# Engineering a minibinder against a WD-40 repeat protein

The binder covers a patch of strands and loops at the C-terminal end of the target sequence, which comes from a WD-40 repeat-containing protein of Cyanophyceae. The patch offers nonpolar side chains, bordering charges and a strand edge available for hydrogen bonding.

Target sequence: MVNCVAITPDGQTIASASNDKTIRLWNRRRYQQRSILTGHTGWVTSIAISPDGQTIASGSADKTVRLWNLHTEKPIFSLTGHSTAVLSIAISPDGETVVSASINEVKLWSLRTGELLRNLNGCYPVTFSPDGQILVSGGGKGNIKIWR

Starting binder, 85 residues: GLSSLFSGVNKVEFSKDDSILFAAQRIKKGHYKLFKINIKNVKDGETITVFKDGKVFVNGKELQSKPKELTEEELDEFIKKIKKQ

Structure prediction before any mutation:
Amino acid sequence: MVNCVAITPDGQTIASASNDKTIRLWNRRRYQQRSILTGHTGWVTSIAISPDGQTIASGSADKTVRLWNLHTEKPIFSLTGHSTAVLSIAISPDGETVVSASINEVKLWSLRTGELLRNLNGCYPVTFSPDGQILVSGGGKGNIKIWR
Amino acid sequence: GLSSLFSGVNKVEFSKDDSILFAAQRIKKGHYKLFKINIKNVKDGETITVFKDGKVFVNGKELQSKPKELTEEELDEFIKKIKKQ
């Protein structure tokens, strides 16, 4: 089962996150699988591609966020700290921040260094405003939280 | 169709200038309530609550809201329009 799909900014590569614990990369022109990113030990629930097309961020039921280099197809970081499954991932429009969310945790990480920057009292799902100045998260029970 | 269900609000989208949050709440299969919420003065960490009766609150204070009821097709079309702008 495919949980999430993302397309590179140049439109040439499609990434898919799957319950088989992998991220599959597809060549859009050839309509064929190009490669498989392995390393997660649980379902890959959410993915995002950086605005420069160089990095994939993935969230998994294994409670980790992983960053991958799209060009080399190798892992960059494995980010630990969530106490439960990561269910939602987003990358800021400026390409500097990854946000990850579980049922009761929201964490912001540096895309460049993998460093945990901030913990927010929120939950999945997460998304950035187009200019990156506002983050929206869930707040539980129909609530929406705004983070500036 | 949204990819995941959680309490009340199924999808959010921003206006181009980030002053408005569009929130969609499923009311029954294929039917949504679309809220247009001015977030210009909503502060960091503040909570917006959207109720099934159409009321919207920020930290317990009610905002004026006139949600529109849309089919899933109409919601998808609306989202495409705001993403193109």

At the start, the binder's fourth strand pairs with the backbone of target Ile144 and Ile146, while binder Phe14 rests against target Ser129, Pro130, Ile134 and Val136. All structures and outcomes here come from computing and comparing models, not from measurement. Each candidate is made from, and judged against, the best design so far, called the template.

1. Following E46D, the complex is predicted to show impaired binding. Binder Glu46, in the fourth strand, pairs with target Ile146 through its backbone. Aspartate could in principle do the same, but the candidate has no reliable bound model, so the contacts leave the loss unexplained. The template stands.

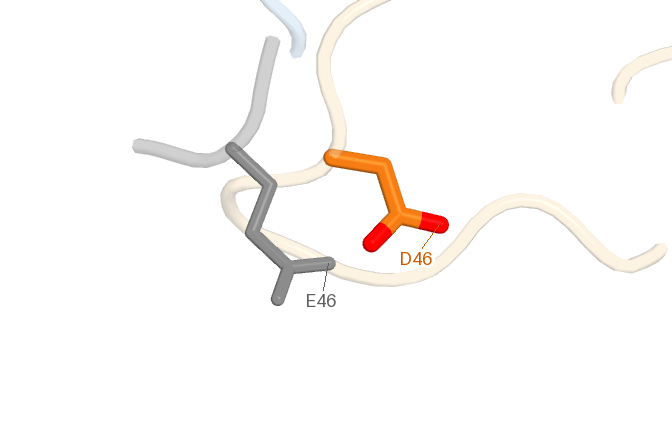
E46D, with the old side chain gray and the new one orange; target residues, blue in close-ups, are too distant to appear here. In every panel, a dashed line is a polar contact in that particular model; a bond that most other predictions lack is treated as absent in the text.

2. For E46Y, the predicted direction of binding is steeply downward. A bulky aromatic ring replaces the acid on the same pairing strand, and the binder cannot be placed with confidence. The cause remains uncertain, and the substitution is discarded.

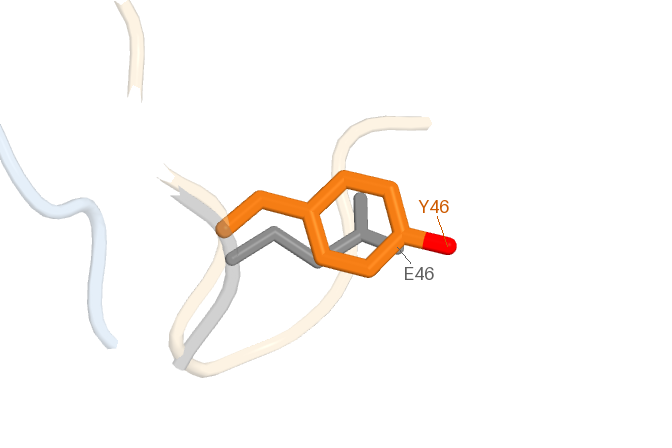
E46Y, with no target residue near enough to be drawn.

3. The computed verdict on L21E+D44P is greatly reduced binding. In the template, second-strand Leu21 touches target Ile144, while loop residue Asp44 forms a salt bridge with target Arg118, lies against Trp147 and hydrogen-bonds to the Arg148 backbone. No dependable pose emerges for the candidate. A charge beside a nonpolar surface or a rigid proline in the loop could be responsible, and neither is kept.

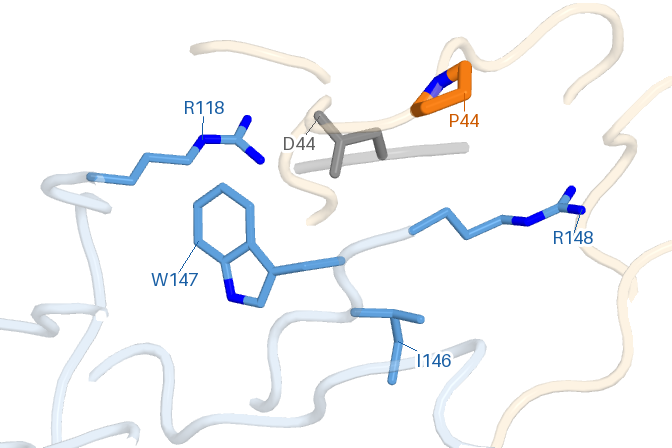
D44P with target Arg118, Ile146, Trp147 and Arg148.

4. The D18S+V42A candidate is expected to bind more avidly than the template. Binder Asp18, in a loop, hydrogen-bonds to target Ser129 but sits near the like charge of Asp131. Ser18 instead nestles against Asp131 and hydrogen-bonds to its side chain and backbone. Binder Ala42 preserves valine's contacts with target Ile146 and Arg148, and binder Ile39 gains contact with target Ile134. Relief of charge repulsion is a plausible cause, although neither substitution is tested alone. This candidate becomes the template.

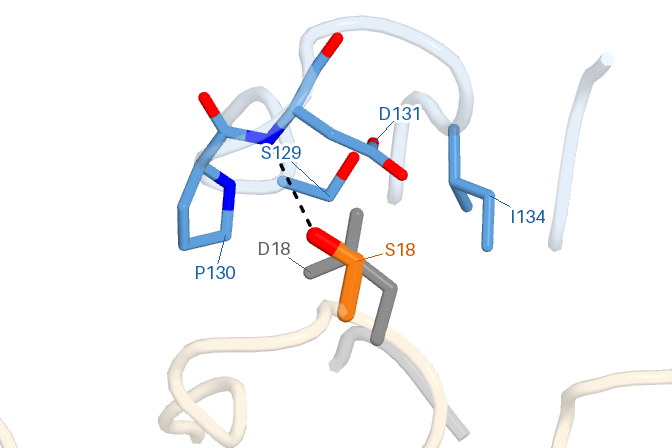
D18S with target Ser129, Pro130, Asp131 and Ile134.

5. If the binder acquires F6M+V9E, the complex is predicted to be about as stable as before. Binder Phe6 meets target Tyr124, Pro125 and Gly138, and Val9 meets target Ile144; neither replacement in this loop holds a steady contact. New contacts may compensate: binder Leu2 reaches target Thr127, Val12 reaches Ile144, and Val50 pairs with the Gly142 backbone. The template is unchanged.

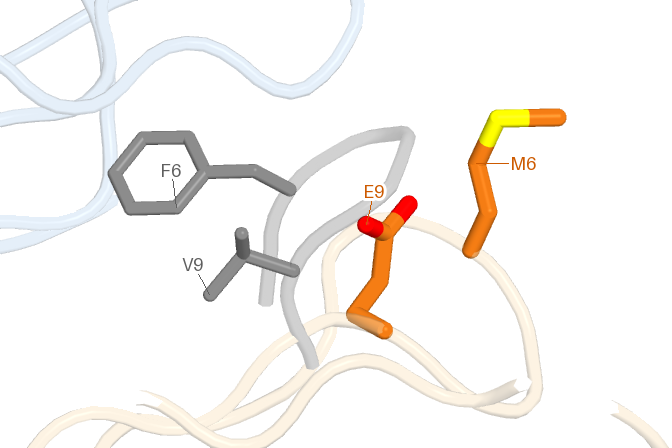
F6M+V9E, with the old binder laid onto the new pose and no target residue near enough to be drawn.

6. Following S4W+A42Q, the modelled complex shows impaired binding. Binder Trp4 reaches target Pro125, Val136 and Ser137 from a loop position where serine has no lasting contact. However, Gln42 loses alanine's packing against target Ile146, and binder Ser18 no longer rests on target Asp131. These losses may outweigh the added surface, and the candidate is set aside.

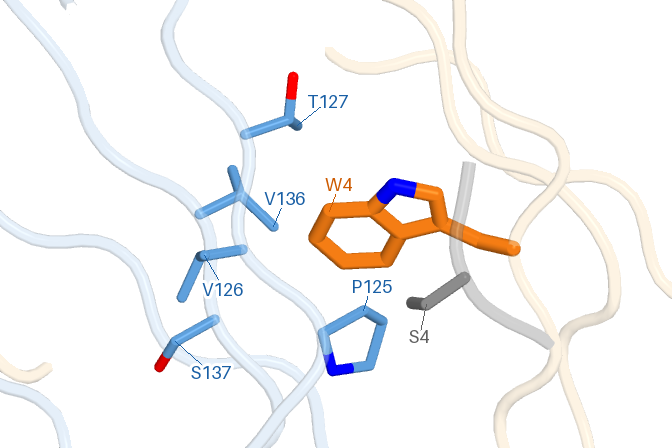
S4W with target Pro125, Val126, Thr127, Val136 and Ser137.

7. With N41D+A42E, predicted binding moves downward. Binder Asn41 only grazes target Arg148, and Asp41 has no steady partner. Glu42, like glutamine, keeps the backbone bond to Arg148 but loses target Ile146, suggesting that position 42 suits a compact nonpolar residue. The pose shifts, and a salt bridge from binder Glu46 to target Lys145 appears as that from Asp44 to Arg118 disappears. The template stands.

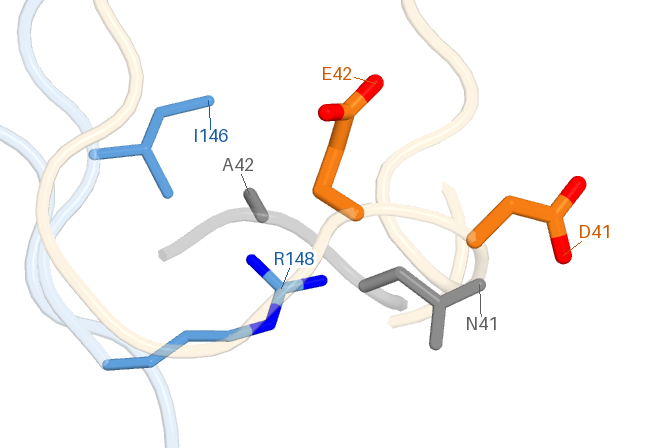
N41D+A42E with target Ile146 and Arg148.

8. The verdict on S18R+I39Y is reduced binding in the model. Binder Arg18 lies against target Asp131 but lacks serine's hydrogen bonds, while loop residue Tyr39 retains isoleucine's contacts with target Ile134 and Arg148. An opposite charge may be a poor exchange for well-placed hydrogen bonds, though tyrosine's bulk could also contribute. Neither is carried forward.

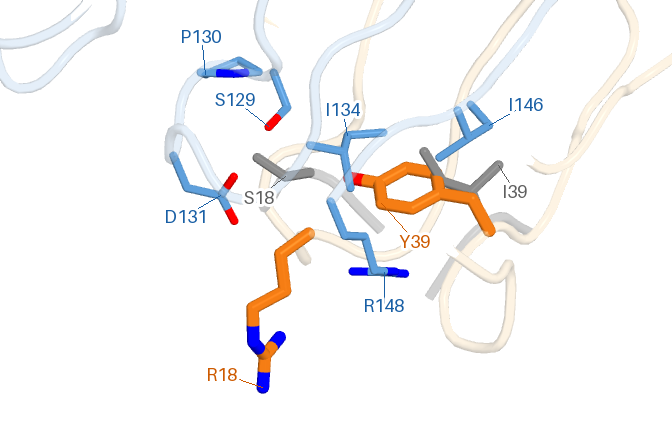
S18R+I39Y with target Ser129, Pro130, Asp131, Ile134, Ile146 and Arg148.

9. The V12L candidate is predicted to bind more tightly than the template. Binder Val12, in the first strand, only brushes target Ile144. Leucine, one carbon longer, settles against target Pro125, Val136, Ser137 and Ile144, and binder Val9, Phe14 and Ile48 also gain contacts. Filling this largely nonpolar space apparently outweighs the loss of the salt bridge to target Arg118 and a hydrogen bond to Arg148. Leu12 enters the template.

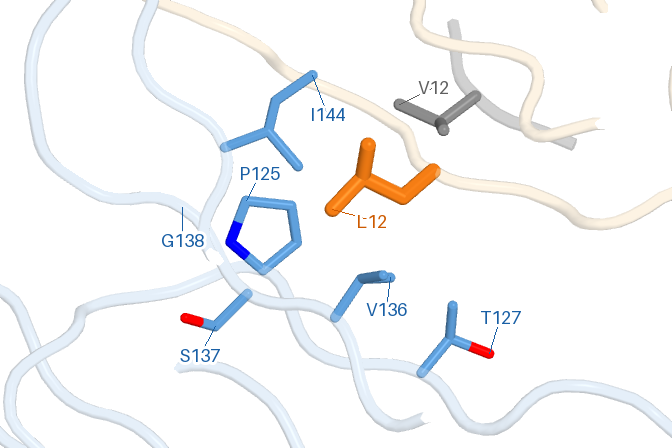
V12L with target Pro125, Thr127, Val136, Ser137, Gly138 and Ile144.

10. Assuming the binder acquires K11Y+L21K+Q25G+I48A, the complex is expected to be far less stable. Binder positions 11 and 25 have little contact before or after. Lys21 gives up leucine's packing against target Val136 and Ile144, while Ala48 keeps its strand pairing but loses isoleucine's packing against target Ile144 and Ile146. Binder Ser18 also releases target Asp131. Lost nonpolar contact is a likely cause, and the whole set is rejected.

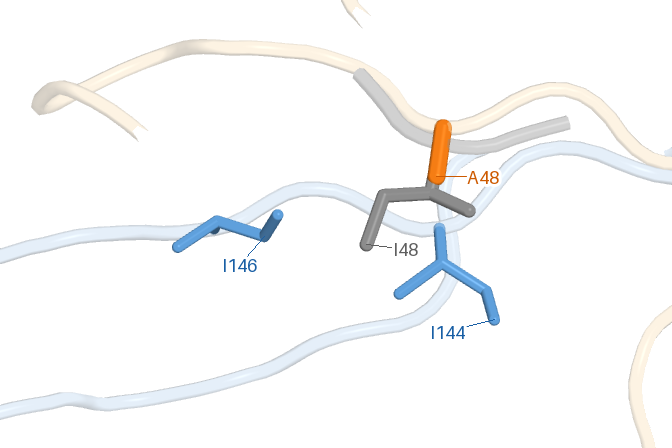
I48A with target Ile144 and Ile146.

11. Following L12Y+F14D, predicted binding is severely impaired. In the template these first-strand residues cover a broad patch, with Phe14 spanning target Thr127 through Pro130, Ile134 and Val136. The candidate yields no trustworthy pose. Tyrosine may crowd the space that leucine fills, and aspartate would bring a charge to a mostly nonpolar surface. The template stands.

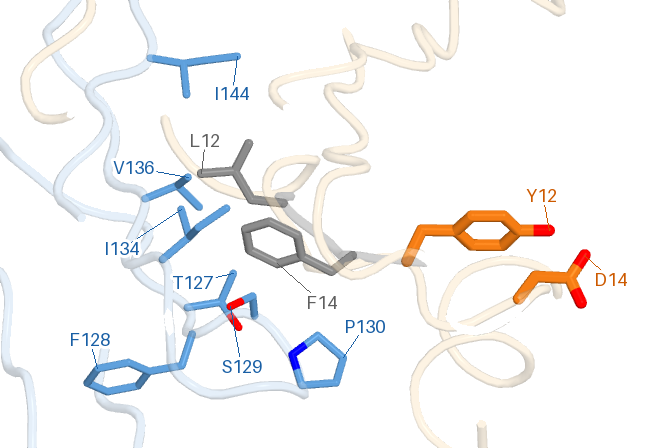
L12Y+F14D laid onto the earlier design's pose, with target Thr127, Phe128, Ser129, Pro130, Ile134, Val136 and Ile144.

12. For L12A+I39T+T47I+I48T, computed binding falls sharply. Binder Ala12 loses leucine's contacts, and Thr48 merely skims target Ile144 without pairing to it. In a shifted pose, binder residue 47 moves from target Asn143 to pair with Ile146, suggesting that the strand has slipped, while Thr39 still meets target Ile134. Large nonpolar side chains at 12 and 48 may help fix the alignment. None of these substitutions is kept.

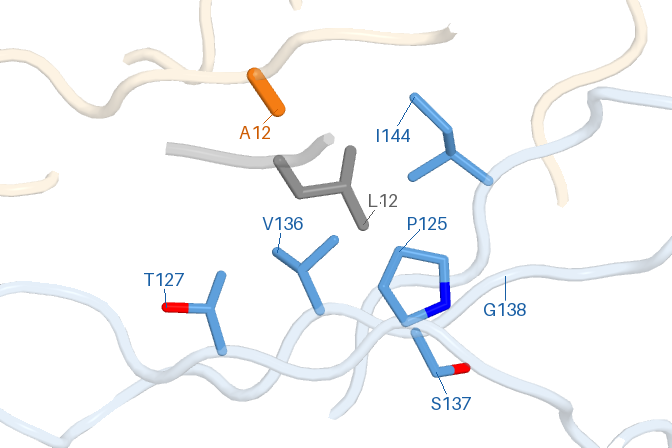
L12A with target Pro125, Thr127, Val136, Ser137, Gly138 and Ile144.

13. The predicted verdict on I37F is reduced binding. Binder residue 37, in the third strand, scarcely reaches target Ile144 in either form. Yet binder Leu21 and Ile48 lose their packing against Ile144, as does Val50 against target Gly142. The larger ring probably acts indirectly by displacing its neighbours, and Ile37 stays.

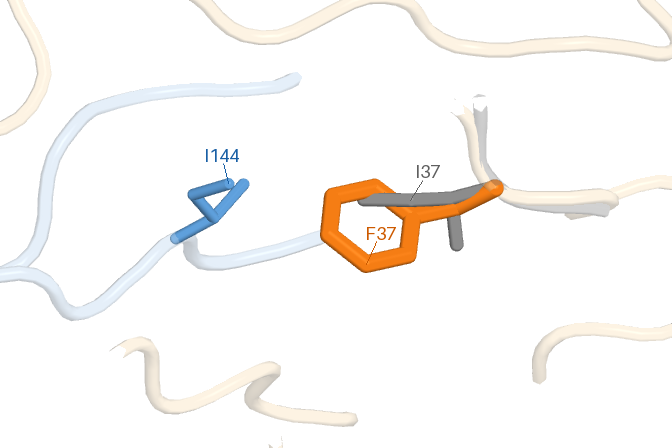
I37F with target Ile144.

14. The V9I+N10D candidate is expected to bind more avidly than the template. Binder Ile9 keeps valine's contacts with target Gly142 and Ile144 and adds Pro125, which residue 10 only grazes before and after. Nearby, binder Ser7 gains hydrogen bonds to the backbones of target Tyr124 and Lys141. A larger nonpolar side chain may seat the loop better, but the two effects cannot be separated. Both substitutions join the template.

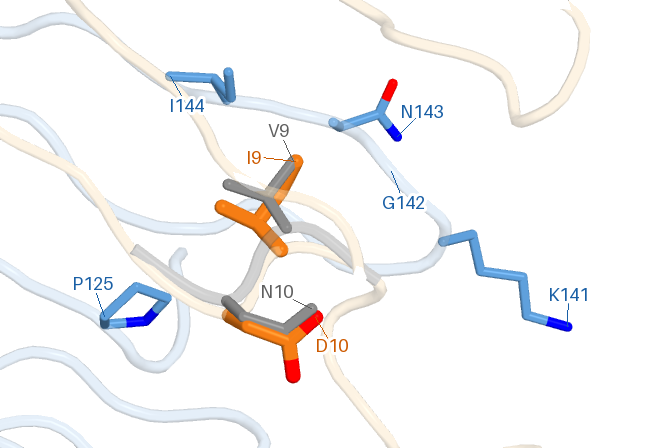
V9I+N10D with target Pro125, Lys141, Gly142, Asn143 and Ile144.

15. If the binder acquires K11G+E13N, the modelled complex becomes less stable. Binder residue 11 remains at the fringe of target Pro125, and residue 13 has no steady partner in either form, so contacts do not explain the result. Glycine might loosen the first strand, which carries Leu12 and Phe14. The template is retained.

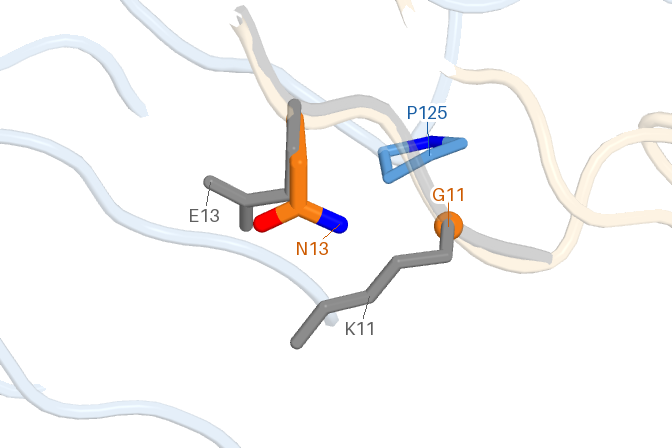
K11G+E13N with target Pro125.

16. Following S7D+G8S+Q25A+E46D, the complex is predicted to show improved binding. Binder Asp7 loses serine's hydrogen bonds to target Tyr124, Lys141 and Gly142, while Ser8 and Ala25 make little or no contact. Asp46 keeps the backbone pairing with target Ile146 and now packs against it too. These contacts do not readily explain the gain. E46D alone is unfavorable in the starting design, so its effect may depend on context or be offset here. All four enter the template.

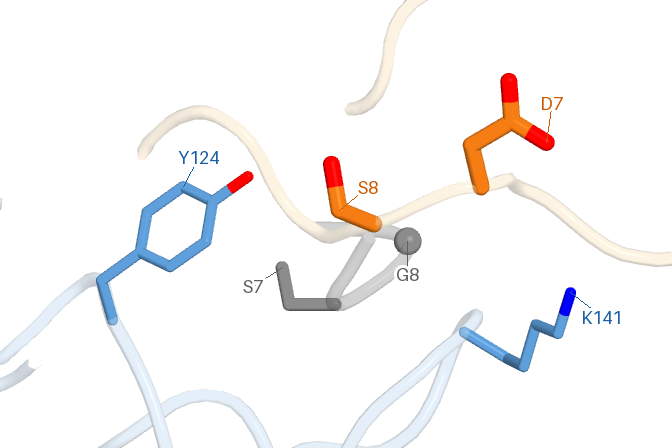
S7D+G8S, with the old binder laid onto the new pose, beside target Tyr124 and Lys141.

17. With F6S+K16M+I48W+V50S, predicted binding moves steeply downward. Binder loop positions 6 and 16 have marginal contact at most. In the fourth strand, Trp48 holds target Ile144 but loses Ile146, and Ser50 loses valine's packing and backbone pairing with target Gly142. Disturbance of this strand probably outweighs new contacts from binder Asp7 and Ile39. The candidate is discarded.

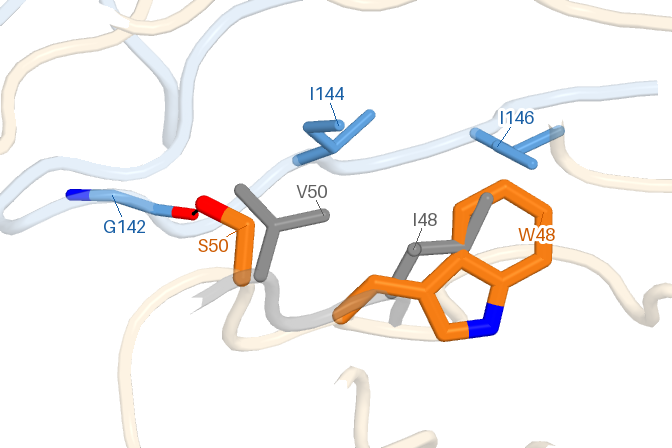
I48W+V50S with target Gly142, Ile144 and Ile146.

18. The computed verdict on F14L+S15W is reduced binding. Of the broad target patch beneath binder Phe14, leucine retains only Ser129 and Val136. Binder Trp15, in a loop, just brushes target Pro130, as serine does, and Ser18 loses part of its hold on target Asp131. Leucine seems too small to replace the flat ring, though tryptophan may share responsibility. The template stands.

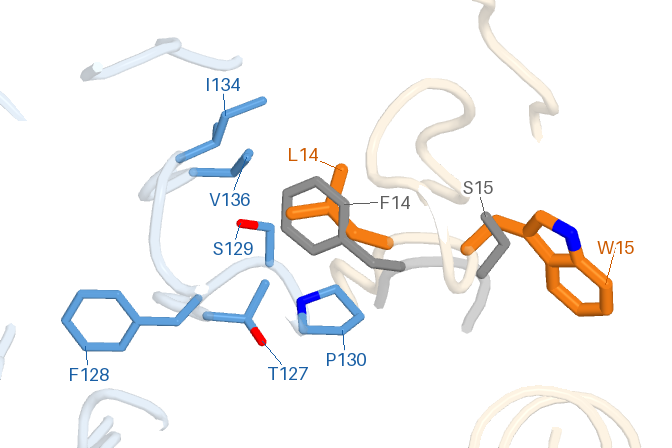
F14L+S15W with target Thr127, Phe128, Ser129, Pro130, Ile134 and Val136.

The best design overall is candidate 16, which carries S7D+G8S+V9I+N10D+V12L+D18S+Q25A+V42A+E46D. Its interface is modelled with confidence, and it is predicted to bind far better than the starting binder.

Final sequence: GLSSLFDSIDKLEFSKDSSILFAAARIKKGHYKLFKINIKNAKDGDTITVFKDGKVFVNGKELQSKPKELTEEELDEFIKKIKKQ

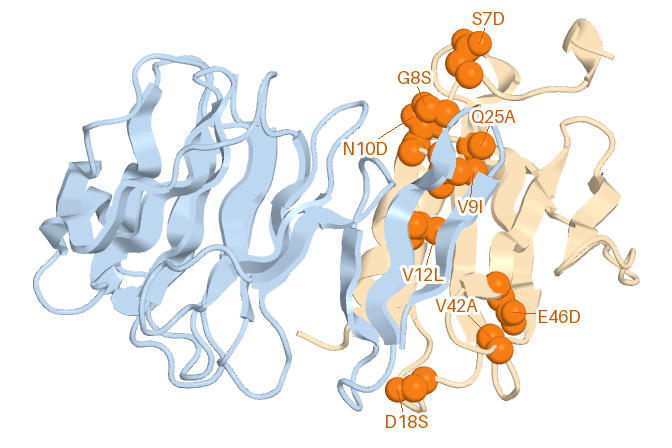
The final complex, with the target pale blue, the binder pale orange and side chains that differ from the start as orange spheres.

The predictions favor a binder that pairs with the target's strand edge and covers the nonpolar surface beside it. Binder residues 45, 46, 48 and 50 supply the backbone pairing along target Gly142, Ile144 and Ile146. The preferred covering side chains are isoleucine at 9 and 48, leucine at 12 and 21, and phenylalanine at 14, with valine at 50; of these, only Leu12 is established by a single substitution. At the margins, the models favor a small, neutral hydrogen-bonding residue at 18, facing target Asp131, and a compact nonpolar one at 42, facing target Ile146.

The predictions disfavor charges at binder positions 14 and 21, long polar side chains at 42, very small or aromatic replacements at 12 and 48, and extra bulk at 37, although most of this evidence comes from combined substitutions. The salt bridge to target Arg118 and the contacts of binder residues 6 and 7 appear more dispensable than close nonpolar fit beside an intact strand pairing.